User: What surface of the target does this minibinder cover? The target is a DUF5753 domain-containing protein from Streptomyces atroolivaceus.

Target sequence: MAFYEVQLVPGLLQTEEYAHAVTVSGVPLATLKEVQARVGLRKRRQELLQRSSAPTLWAVVDWPVLHRPLGGAGLMRRQLEHLIQISHSPNIKLQVLPPDCLAIGTPVTLLRFGLADLPDVVYLEHPTGANYIDKGEDTAQYRSMLDHLSMTALSPAQTLSELKKTAFSMR

Starting binder: GRRYRRRIVSLDVELDDVVIEMQSIVATDEDTGEEREFALLPDPLAPGADPIAVPIDDVRETLPDVKIRRR

Model: It covers an arginine-rich helical stretch, including the target's R38, R42, R44 and R45, and neighboring strands and loops bearing F113, L118, Y123 and Y132. All structures and binding effects here are computed rather than measured. Each mutant is compared with the template, the best design up to that point.

User: What does R6L do? The binder's R6, on its first strand, touches the target's L118, P119 and D134, hydrogen-bonds to the backbone of the last two, and forms a salt bridge with D134.

Model: It is computed to be unfavorable. Leucine keeps only the contact with P119, probably suffering because its side chain cannot make arginine's polar bonds.

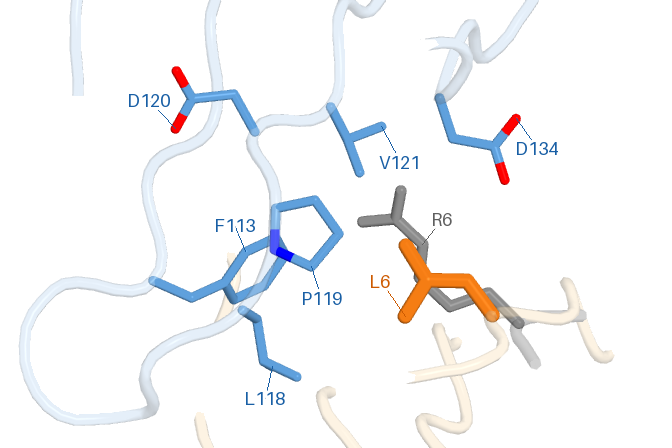
R6L near the target's L118, P119 and D134, with the old side chain gray, the new one orange and target residues blue. Here and below, any dashes link polar atoms that lie close in one sampled model; the description keeps to bonds found in a majority of the models.

User: And V18I, on the binder's second strand? The valine rests against the target's K33, E34 and A37.

Model: The mutation is computed to be neutral, so the template stays. Isoleucine touches K33 and A37 but not E34, and its extra carbon seems to add nothing useful.

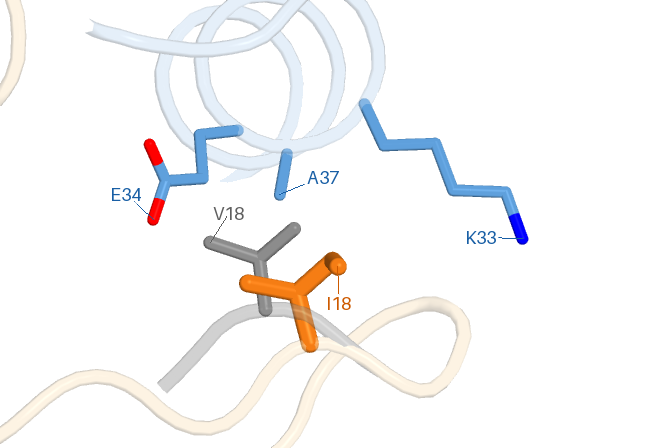
V18I beside the target's K33, E34 and A37.

User: The binder's L15, on the first strand, lies against the target's L41 and R44. What about L15D?

Model: This mutant is a poorer predicted binder. It has no reliably modelled placement, so its contacts are unknown. Plausibly a short, charged side chain suits the target's nonpolar L41 badly, even with an arginine nearby.

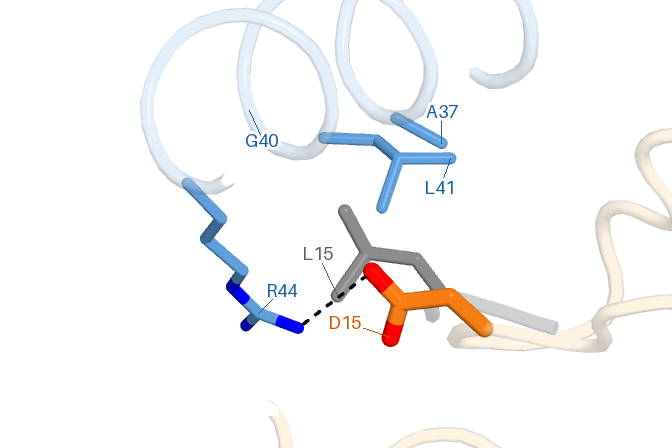
L15D with the target's A37, G40, L41 and R44.

User: How does R6I fare, replacing the arginine that bonds to the target's P119 and D134?

Model: It is computed to be unfavorable, and the complex cannot be modelled with confidence. Isoleucine, like leucine, lacks side-chain hydrogen-bond donors, which may be the shared problem.

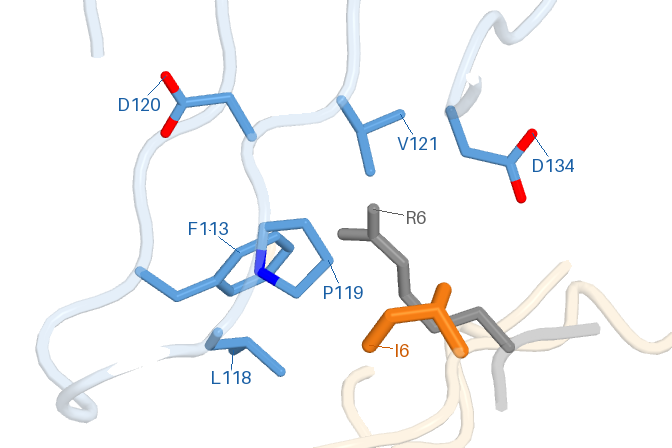
R6I near the target's L118, P119 and D134.

User: The binder's A53 sits in a loop, touching the target's F113. What happens with A53L?

Model: The mutant is a better predicted binder and becomes the template. Leucine keeps F113 and also reaches the target's L111, so it probably covers hydrophobic surface that alanine leaves open.

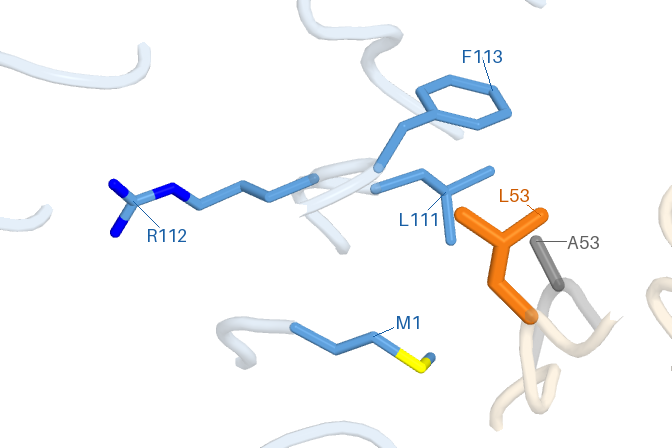
A53L among the target's M1, L111, R112 and F113.

User: What about L63Q, just past the binder's helix? The leucine contacts the target's R44 and E47.

Model: This is computed to be favorable, and Q63 joins L53 in the template. Glutamine lies against the target's R44 and L48 and hydrogen-bonds to the R44 backbone. That added bond may explain the gain, although neighboring contacts shift too.

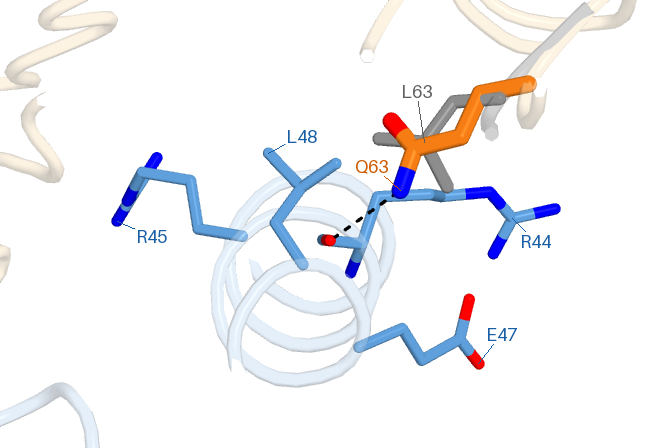
L63Q beside the target's R44, E47 and L48.

User: In the binder's long loop, P44 meets the target's E125 and G129. How does P44R compare?

Model: Predicted binding is essentially unchanged, and proline stays. Arginine touches only G129 and forms no salt bridge with E125, so its charge apparently goes unused.

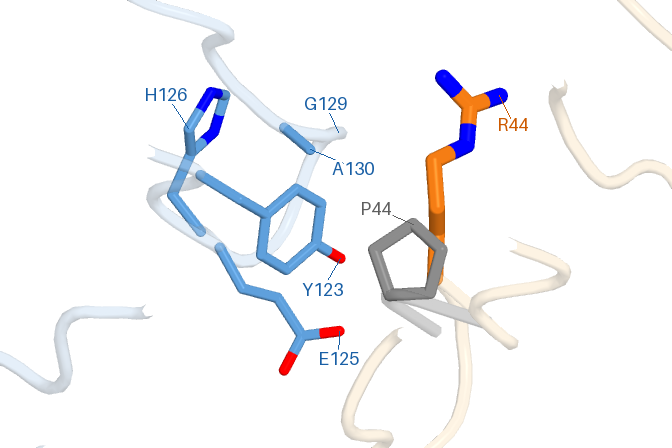
P44R near the target's E125 and G129.

User: On the binder's third strand, F38 contacts the target's F113, A116 and L118. What does F38A do?

Model: It gives a poorer predicted binder. Alanine holds no consistent contact with the target, suggesting that this nonpolar patch needs a larger side chain to reach it.

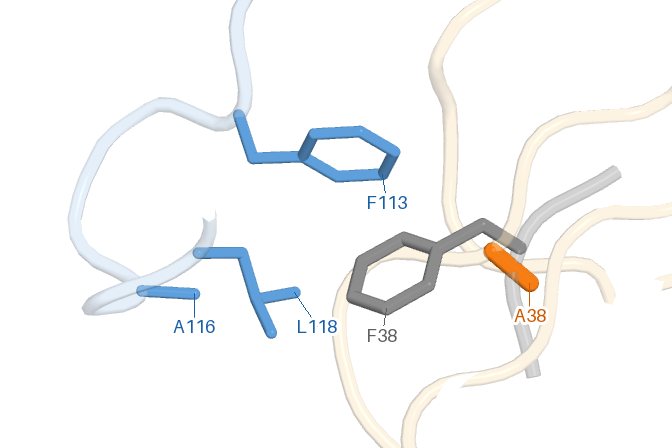
F38A facing the target's F113, A116 and L118.

User: And Q23Y? The binder's Q23, on the second strand, both touches and hydrogen-bonds to the target's Y132.

Model: That mutation is computed to be unfavorable. Tyrosine still lies against Y132, but the hydrogen bond disappears, and ring contact evidently does not make up for it.

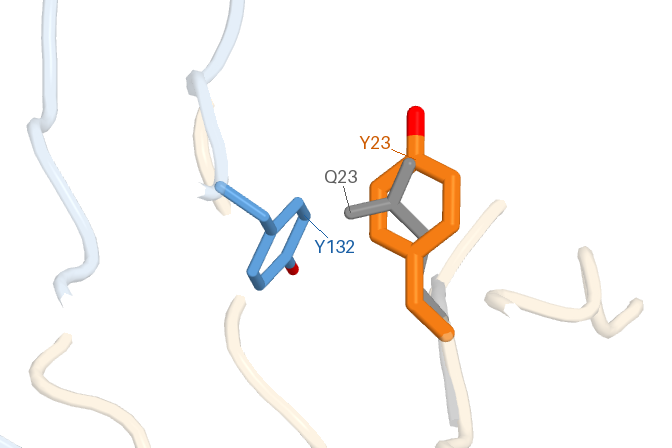
Q23Y next to the target's Y132.

User: The binder's loop residue G48 makes a backbone-to-backbone hydrogen bond with the target's G11. What about G48S?

Model: It is computed to be about neutral, so glycine is retained. Serine touches the target's L8 and bonds to the V9 and G11 backbones, while its own backbone bonds to R42 and E125. Meanwhile the binder's P44 and A46 lose contacts, so gains and losses may cancel.

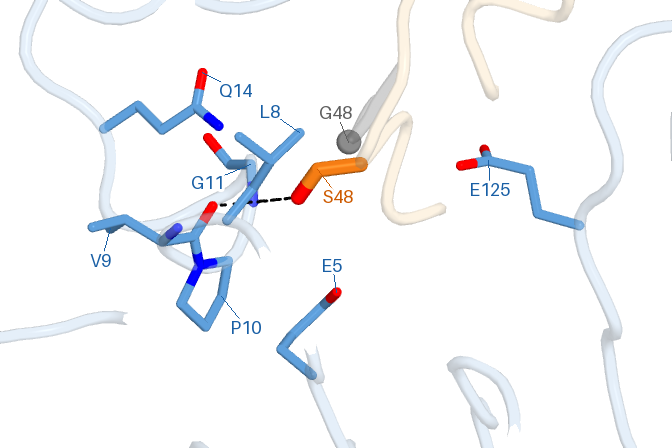
G48S with the target's L8, V9, G11 and E125.

User: Next door, the binder's P47 rests on the target's G26. How does P47G turn out?

Model: It is a far better predicted binder and becomes the template. The backbone of G47 hydrogen-bonds to the target's R42, in place of the binder's A46, and the binder's D50 gains contact with the target's G11 and R42. Glycine's flexibility probably lets the loop settle in a way that proline's ring prevents.

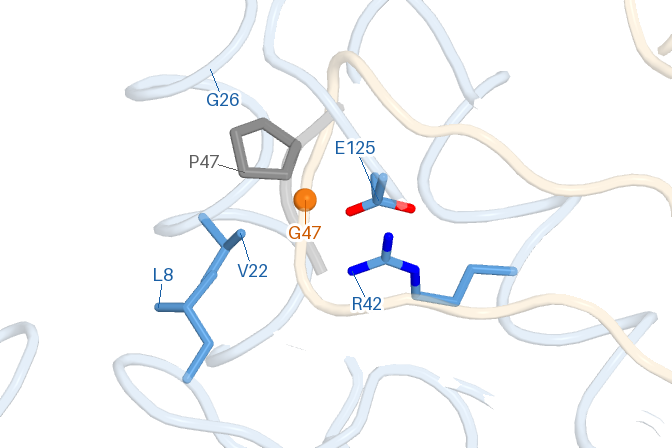
P47G near the target's V22, G26 and R42.

User: Then what about G47N, replacing the glycine whose backbone bonds to the target's R42?

Model: It is computed to be unfavorable, so G47 stays. Asparagine hydrogen-bonds to the target's S25 instead, and the binder's D50 loses its salt bridges with the target's R42 and R45. As with proline, anything bulkier or less flexible than glycine may change how the loop sits.

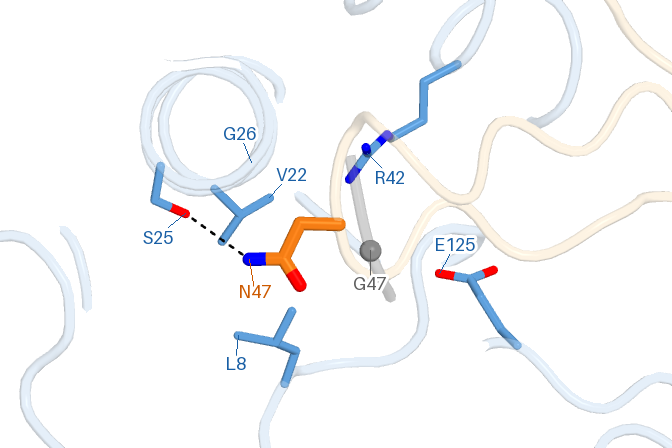
G47N near the target's S25, G26 and R42.

User: Further along that loop, the binder's I52 contacts the target's R45, L48 and L49. What does I52V do?

Model: The mutant is a much poorer predicted binder. Valine keeps R45 and L49 but loses L48, and the binder's L53 loses the target's M1. Such a large cost for one carbon suggests a closely fitted site.

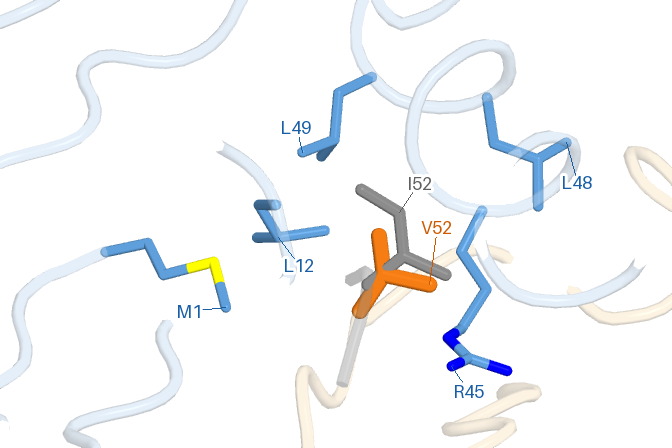
I52V against the target's R45, L48 and L49.

User: And D16E? The binder's D16, in the loop after the first strand, only grazes the target's K33.

Model: It is computed to be strongly unfavorable. Glutamate merely brushes the target's A37, while the binder's V18, M22 and I25 each lose a contact. These changes do not clearly explain so large a drop.

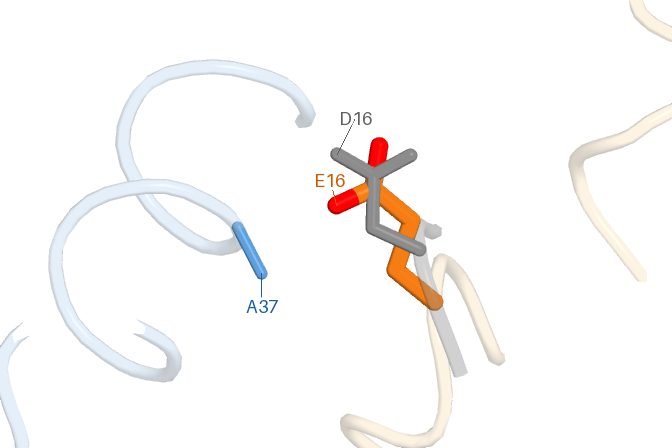
D16E near the target's A37.

User: In the current template, the binder's R6 touches the target's P119 and bonds to its backbone. What about R6D?

Model: This is a poorer predicted binder. Aspartate loses P119 and sits against the target's D134, bringing negative charges together. Repulsion may contribute, but what all three replacements share is their inability to donate arginine's side-chain hydrogen bonds.

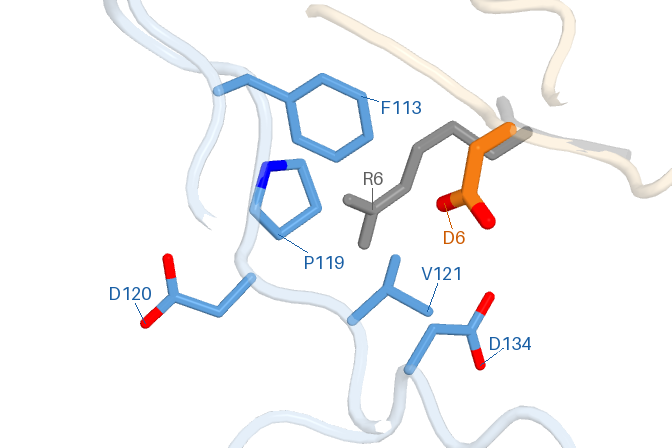
R6D near the target's P119 and D134.

User: In the binder's helix, V59 makes only marginal contact with the target's L48. How does V59E fare?

Model: It is computed to be very unfavorable. Glutamate forms a salt bridge with the target's R45, but the binder's L41 loses its backbone hydrogen bond to that arginine. The new charge may disturb the existing arrangement around R45.

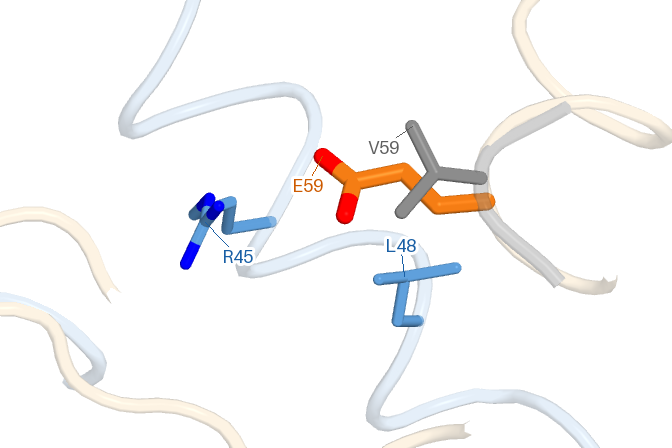
V59E with the target's R45 and L48.

User: Which design is best overall?

Model: The template carrying A53L, L63Q and P47G. It is a far better predicted binder than the start, and its interface is modelled with confidence.

Final binder: GRRYRRRIVSLDVELDDVVIEMQSIVATDEDTGEEREFALLPDPLAGGADPILVPIDDVRETQPDVKIRRR

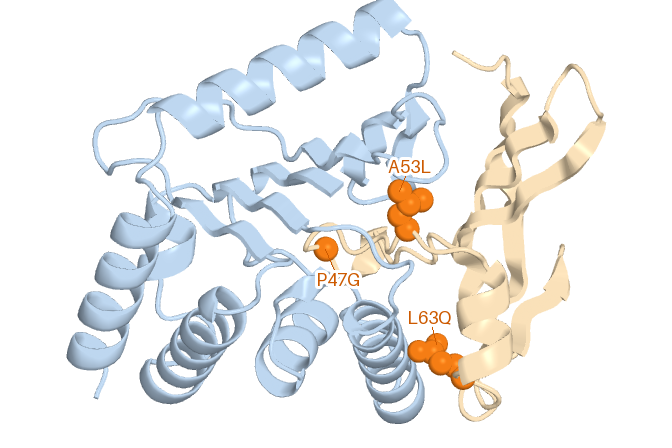
The whole final complex, with the target pale blue, the binder pale orange and side chains that differ from the start as orange spheres.

User: So what does this target want from a binder?

Model: The predictions favor well-fitted hydrophobic side chains on its nonpolar patches. The binder's F38 and L53 cover the area around the target's F113, its I52 meets the target's L48 and L49, and its L15 lies on the target's L41.

They also favor the binder's R6 and Q63, which hydrogen-bond to target backbone, and its Q23, which bonds to the target's Y132. Glycine is preferred at binder position 47, in a loop whose D50 pairs with the target's R42 and R45. Binder positions 18, 44 and 48 tolerate the replacements tried.

The predictions argue against shrinking the binder's F38 or I52, replacing its R6 or Q23 with residues that drop their hydrogen bonds, or lengthening its D16. They also disfavor acids at binder positions 15 and 59, despite the target's nearby arginines.